# Variants of a minibinder against a KOW domain-containing protein

The target was a KOW domain-containing protein from Protostomia.

Target sequence: MKLNTRVTASRRKNRKRHFSAPSHIRRKLMTAPLSKELKQKYNVRNIPIRKDDEVQVVRGHYKGQQVGKVIQCYRKKFMIYIERIQREKANGATVPVGIHPSKVVIVKLKMDKDRKKIVERRAKGRLAALGKDKGKYTEESAASPATTTPMETA

Starting binder sequence: SREEEKRRFLREYFELLREYLMILRDFLRDERESEPSEEVEEANRDDMRFFRDIGRDMVRIMRDFLRANQ

Here is the predicted structure of the unmutated complex.
Amino acid sequence: MKLNTRVTASRRKNRKRHFSAPSHIRRKLMTAPLSKELKQKYNVRNIPIRKDDEVQVVRGHYKGQQVGKVIQCYRKKFMIYIERIQREKANGATVPVGIHPSKVVIVKLKMDKDRKKIVERRAKGRLAALGKDKGKYTEESAASPATTTPMETA
Amino acid sequence: SREEEKRRFLREYFELLREYLMILRDFLRDERESEPSEEVEEANRDDMRFFRDIGRDMVRIMRDFLRANQ
């Protein structure tokens, strides 16, 4: 049996690159925005949601002020289940409601070593973008005809 | 087999595409129904950017698949 190592390695490399890519997209679809306070604290707008994060539903039918802990992430269906957010079935039973992470805002992050790395990496990218825009915002703010007297030079 | 792996990739890809389009549709409906404010408009712009980036990635993944299977 003749084996071409170069062809075999190329096939394996190609398969690995292609067939792992859907998992990357699944991970991105399981990303949720941070609350205003957390955006300011960590300088990150979005992060992949995890079990034990605390969230508030801000879009859709179950929108409310209630904060709930994520009890499960169902990545195959792109859903999270949130503590105390349930619906009643026709037979009277209550079941957890699947909610897509884009409909929620994270109000408290569960932090661990890997999570800190993700937060730092995203914050670095955002800080670089903000550095480019700071001069723009300052000049645009100064150019705005405001009747109030902002303390631009204070 | 190679043909079975290709079918599995295509099935997974189109399942993802379906879910992405459904989620995007729900977002666009919610955006249309939301009351305008600077905070809401900023959040909508961020979310639209997020969905656009995912769509771009999905197109790239299919292009790479087609290239590899010429």

All structures and binding outcomes here were computed predictions, and none was tested by experiment.

## F27H

Predicted binding was essentially unchanged by F27H, in the binder's first helix. Phe27 lay against target Arg59, and histidine kept that contact, suggesting that either flat ring could suit the arginine. The starting design remained the baseline.

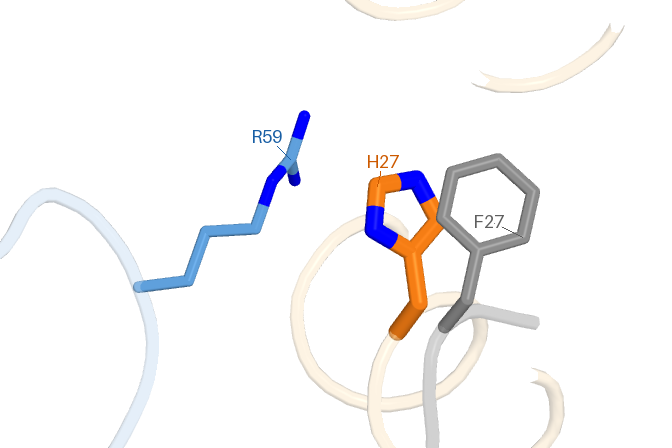
F27H is shown beside target Arg59, with the old side chain in gray, the new one in orange and the target in blue. The close-ups each come from a single predicted structure, whose polar contacts are dashed; the text goes by what most predictions agree on, which may be fewer bonds.

## F9A

The first-helix mutation F9A also made little difference to predicted binding and was not retained. Phe9 touched target His18, Phe19 and Pro22, whereas alanine reached only Phe19. The ring's additional contacts apparently contributed little in this design.

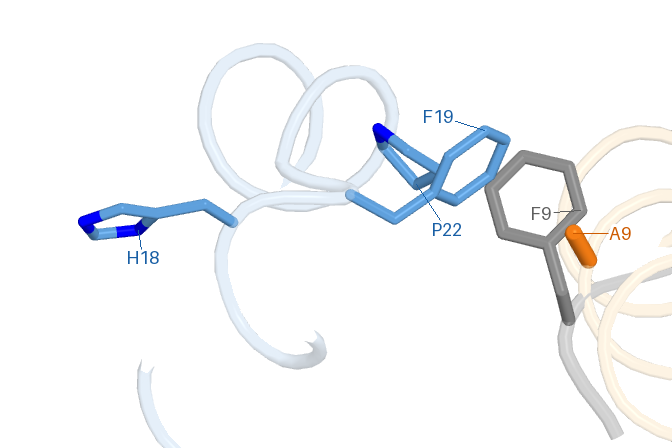
F9A is shown with target His18, Phe19 and Pro22.

## E19V

With E19V, the binder was predicted to bind far more tightly, and this variant became the baseline. Glu19, in the first helix, had rested against target Phe78; valine kept that contact and added target Leu29. A compact nonpolar side chain probably suited these hydrophobic neighbors better than a carboxylate, which is costly to shield from water.

Elsewhere, binder Glu15 gained a salt bridge to target Arg26, and binder Asp30 and Phe50 reached target Arg59 and Asn46, respectively. Binder Phe9 lost contact with target His18, as did binder Asp57 with target Ile25.

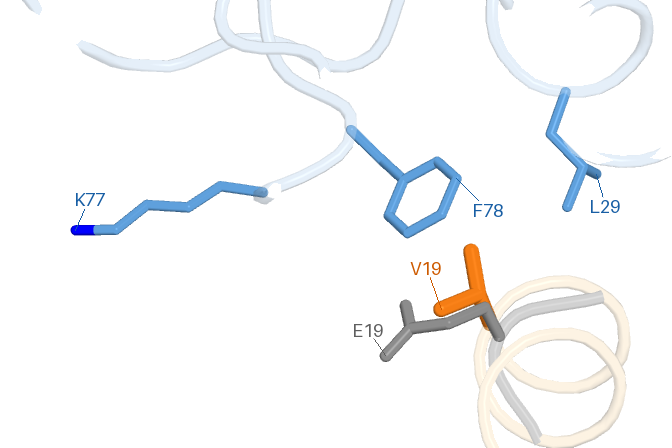
E19V is shown with target Leu29, Lys77 and Phe78.

## I23N

I23N, one turn further along the helix, was expected to hurt binding and was set aside. Asparagine preserved the isoleucine's contact with target His100 and added a hydrogen bond to it, but binder Phe50 and Phe51 lost target Asn46 and Ser102, respectively. The new bond seemingly could not compensate for those losses and the reduced nonpolar surface.

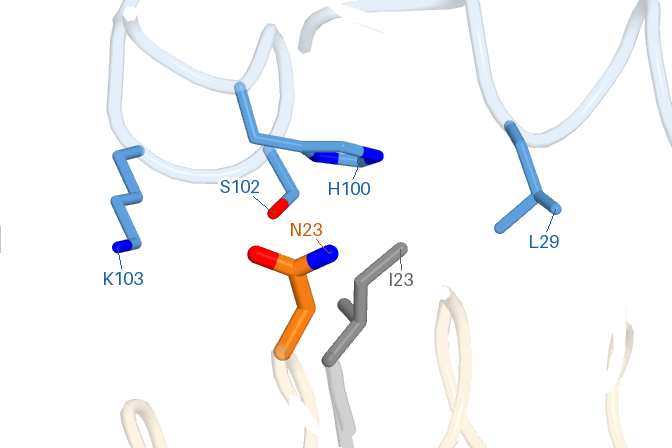
I23N appears among target Leu29, His100, Ser102 and Lys103.

## L16W

The L16W variant was predicted to bind far more weakly than the baseline. Leu16, in the first helix, nestled among target Pro22, Ile25, Arg26 and Phe78. With tryptophan, the binder could not be placed reliably on the target, possibly because the indole was too large for this site.

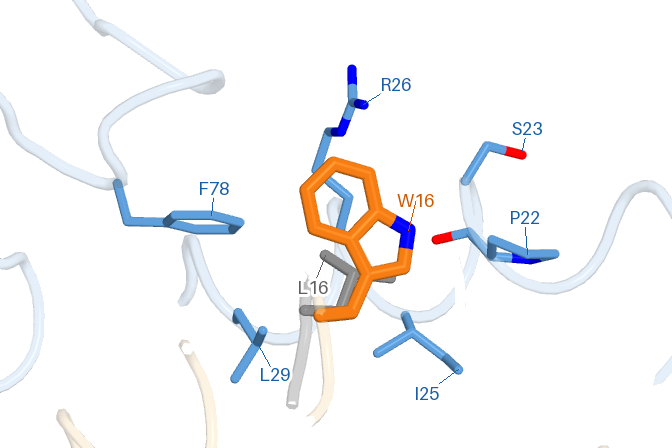
L16W is shown with target Pro22, Ser23, Ile25, Arg26, Leu29 and Phe78.

## F9M

A large loss of binding was predicted for F9M. In the baseline, binder Phe9 contacted target Phe19 and Pro22, but the methionine variant yielded no dependable model of the complex. Loss of the ring alone was an unconvincing explanation, since alanine had been tolerated, albeit before E19V.

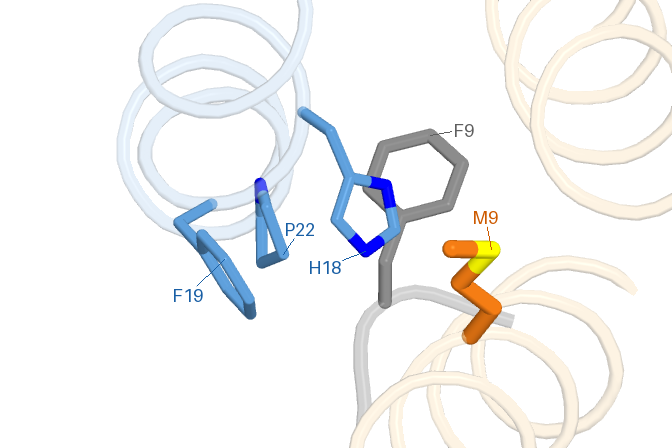
F9M appears beside target His18, Phe19 and Pro22.

## F9Y

F9Y was likewise expected to hurt severely, so the binder kept Phe9. Tyrosine added only a hydroxyl to the ring that met target Phe19 and Pro22, yet the binding arrangement became uncertain. The contacts did not explain why tyrosine and methionine fared so differently from alanine.

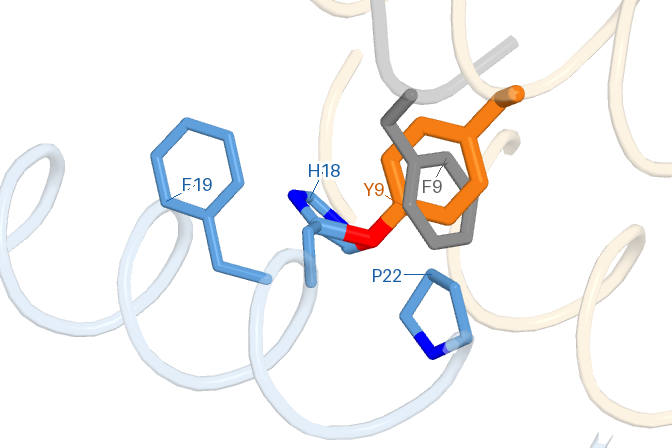
F9Y is drawn with target His18, Phe19 and Pro22.

## V19M

The binder carrying V19M was predicted to bind more weakly. Methionine retained target Phe78 but gave up the valine's contact with Leu29. Binder Phe50 also lost target Lys28, and binder Phe65 lost target Phe19. Hydrophobicity alone thus seemed insufficient, and a long, flexible chain may have fitted less well than a short, branched one.

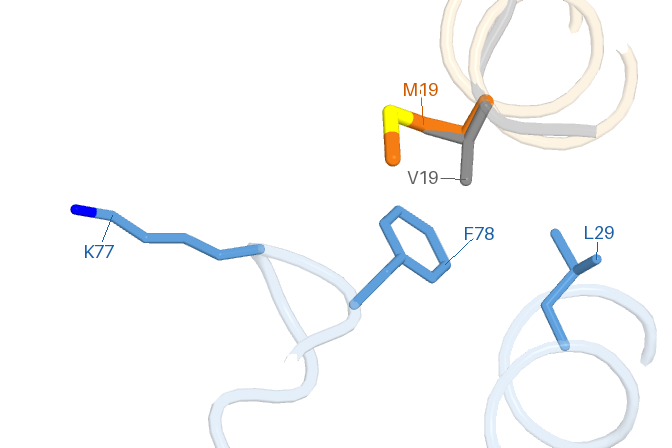
V19M is shown with target Leu29, Lys77 and Phe78.

## M58W

In the second helix, M58W was expected to hurt binding greatly. Both methionine and tryptophan touched target Ile25, but binder Leu16 lost its own contact with that residue. The salt bridge from binder Glu15 to target Arg26 also disappeared, along with the contact between binder Phe50 and target Lys28. The bulky ring may have disturbed how both helices sat on the target.

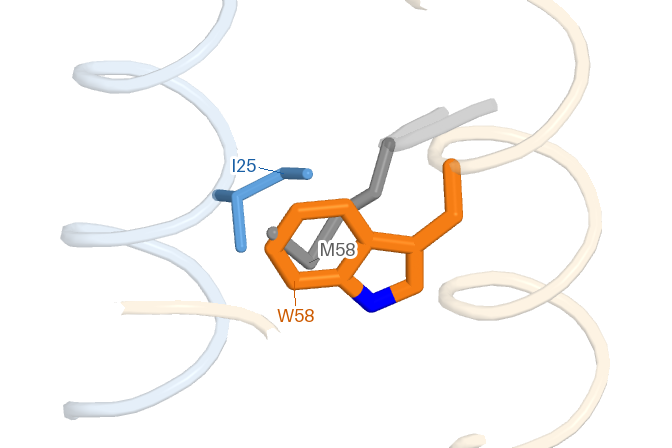
M58W appears next to target Ile25.

## V19F

Weaker binding was predicted for V19F, and valine stayed in the baseline. The new ring met target Lys77 and Phe78 instead of Leu29 and Phe78. Binder Glu5 gained a salt bridge to target Arg15, while binder Phe50 lost target Lys28. Like methionine, phenylalanine missed Leu29, which supported a preference for a compact side chain here.

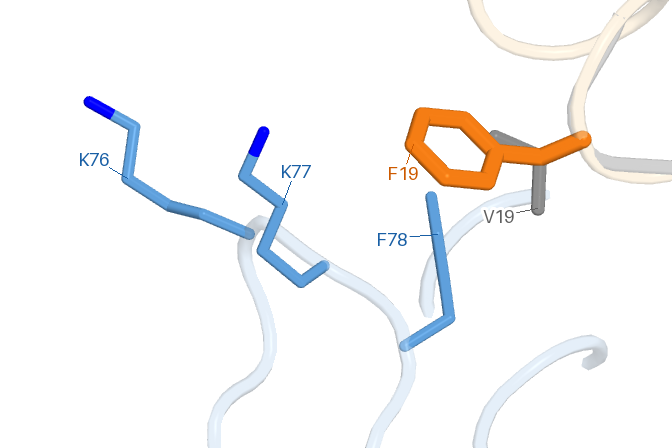
V19F is shown with target Lys76, Lys77 and Phe78, with the old binder superimposed on the new pose.

## I23H

The I23H variant was predicted to bind much more weakly. Binder Ile23 had leaned on target His100, and with histidine there was no trustworthy complex from which to read new contacts. Together with I23N, this suggested that the position favored an aliphatic side chain over a polar one.

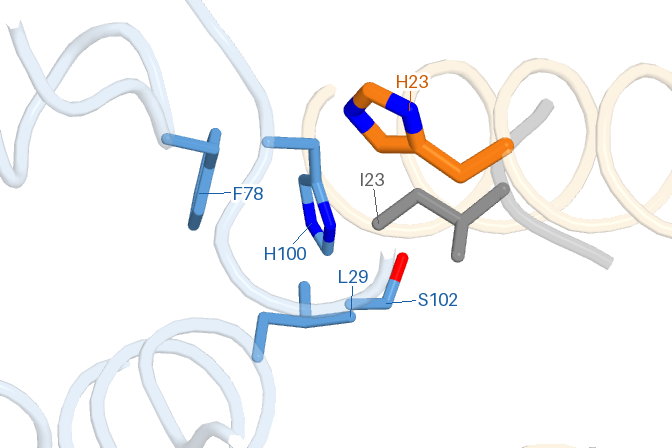
I23H is drawn among target Leu29, Phe78, His100 and Ser102.

## L16I

L16I was expected to hurt binding and was not adopted. Isoleucine kept target Pro22 and Ile25 but no longer reached Arg26 or Phe78. In addition, binder Asp30 lost target Arg59, and binder Phe50 lost target Lys28 and Thr31. Because leucine and isoleucine are isomers, the result pointed to shape: branching nearer the backbone probably filled the site less well.

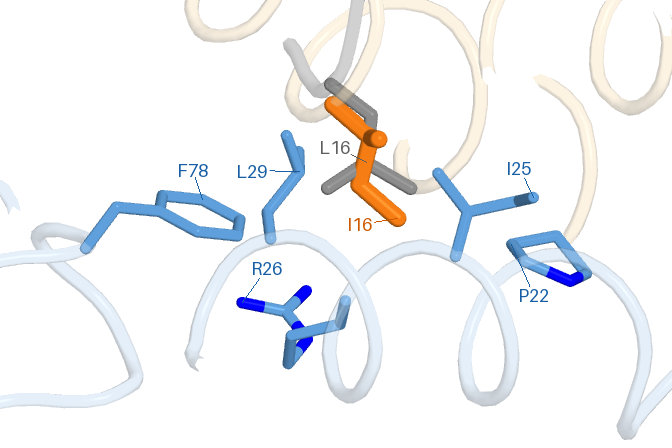
L16I is shown with target Pro22, Ile25, Arg26, Leu29 and Phe78.

## F50I

With F50I, in the second helix, the binder was predicted to bind more tightly, and the mutation joined E19V in the baseline. Phe50 had contacted target Lys28, Thr31 and Asn46; isoleucine kept the latter two. Salt bridges formed from binder Asp30 to target Lys103 and from binder Glu42 to target Lys39, and binder Asp46 reached target Pro33. The bridge from binder Glu15 to target Arg26 was lost. The smaller side chain may have let the binder's acidic residues settle closer to the target's lysines.

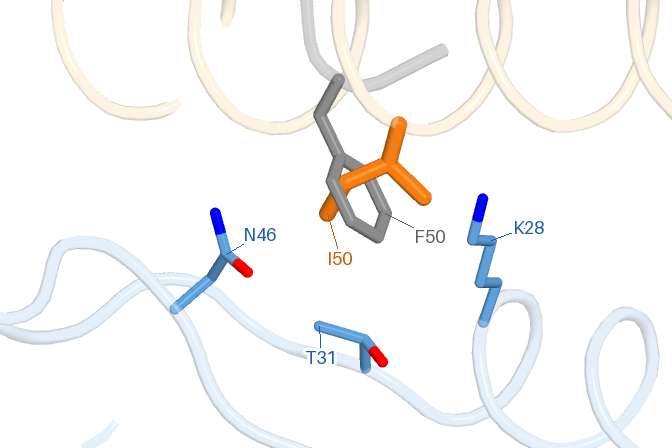
F50I appears with target Lys28, Thr31 and Asn46.

## D47Q

D47Q left predicted binding about level with the baseline and was not carried forward. Asp47, in the second helix, touched target Pro33 and Ser102 and formed a salt bridge with Arg59; glutamine kept only Ser102. Binder Asp30 and Asp46 also lost their respective links to target Lys103 and Pro33. Two gains may have offset these losses: a contact from binder Tyr20 to target Leu29, and a backbone hydrogen bond between binder Phe27 and target Arg59.

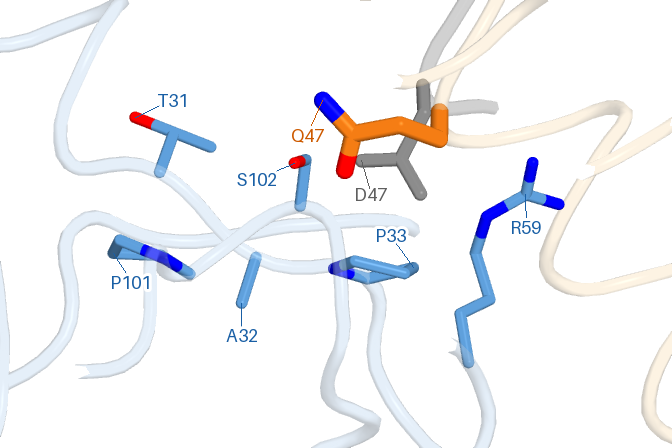
D47Q is shown with target Thr31, Ala32, Pro33, Arg59, Pro101 and Ser102.

## I50L

I50L was expected neither to help nor to hurt appreciably, so isoleucine stayed. Leucine kept target Thr31 and exchanged Asn46 for Lys28. Binder Tyr20 gained target Leu29, while binder Asp46 lost target Pro33. Unlike position 16, this position appeared to accept either branching pattern.

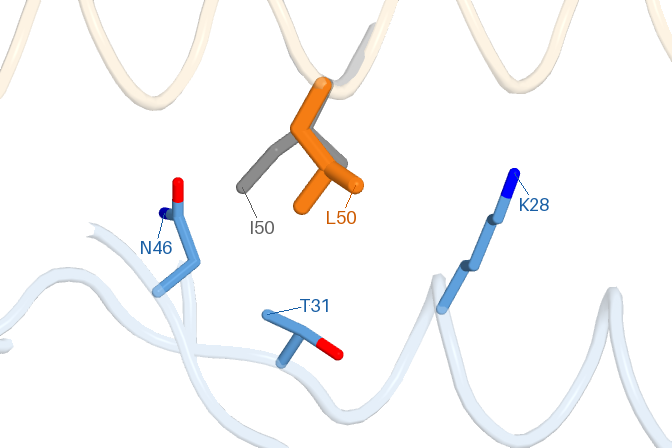
I50L is drawn beside target Lys28, Thr31 and Asn46.

## D57G

The second-helix variant D57G was predicted to bind about as tightly as the baseline and was not retained. Asp57 made a hydrogen bond to target His24 and a salt bridge to Lys28, whereas glycine only grazed target Ile25. Those polar interactions may have offered little net benefit, as is common where water competes for the same groups.

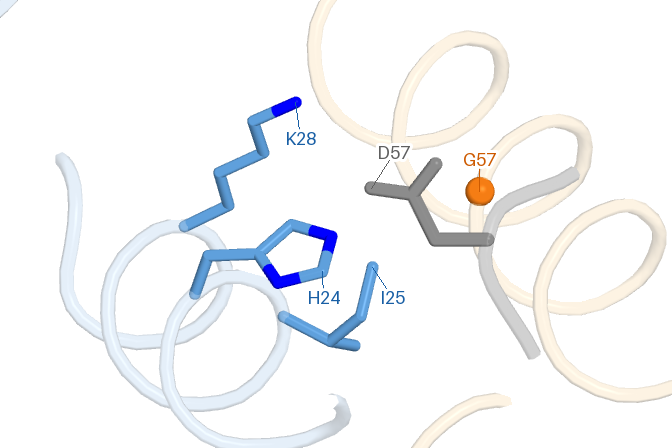
D57G is shown with target His24, Ile25 and Lys28.

## I61E

No appreciable change in binding was predicted for I61E, and the baseline stood. Ile61, late in the second helix, contacted target Ala21 and Ile25. Glutamate touched Ala21 and His24 instead, and binder Asp57 lost its hydrogen bond to target His24. The glutamate's methylene groups may have supplied enough packing while its charge remained solvated.

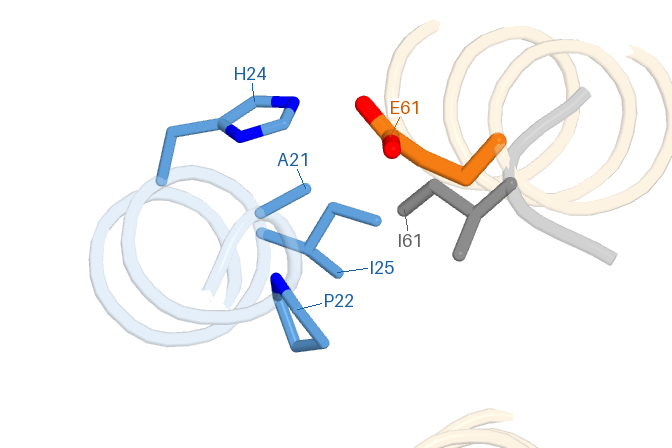
I61E appears among target Ala21, Pro22, His24 and Ile25.

## The design carrying E19V and F50I

The best design overall combined E19V and F50I. Its interface was modelled with confidence, and it was predicted to bind far more tightly than the starting binder.

Final binder sequence: SREEEKRRFLREYFELLRVYLMILRDFLRDERESEPSEEVEEANRDDMRIFRDIGRDMVRIMRDFLRANQ

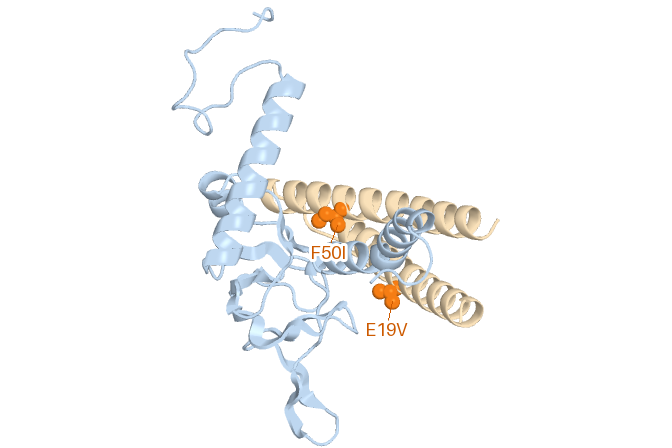
The whole final complex is shown with the target in pale blue, the binder in pale orange and the side chains from E19V and F50I as orange spheres.

The predictions favored closely fitting aliphatic side chains at the binder positions that appeared to carry the interface. In the first helix, these were leucine at 16 against target Pro22, Ile25 and Arg26, valine at 19 against target Phe78, and isoleucine at 23 against target His100. In the second, they were isoleucine or leucine at 50 near target Thr31, and methionine rather than tryptophan at 58 against target Ile25. Around them, acidic binder residues paired with target Lys39, Arg45, Arg59 and Lys103, although the salt bridges from binder Asp47 and Asp57 could each be given up. Positions 27 and 61 also tolerated the polar replacements tried.

The predictions argued against tryptophan at 16 or 58, isoleucine at 16, acidic or larger residues at 19, polar residues at 23, and methionine or tyrosine in place of Phe9. Overall, they favored nonpolar side chains of matching shape over added bulk.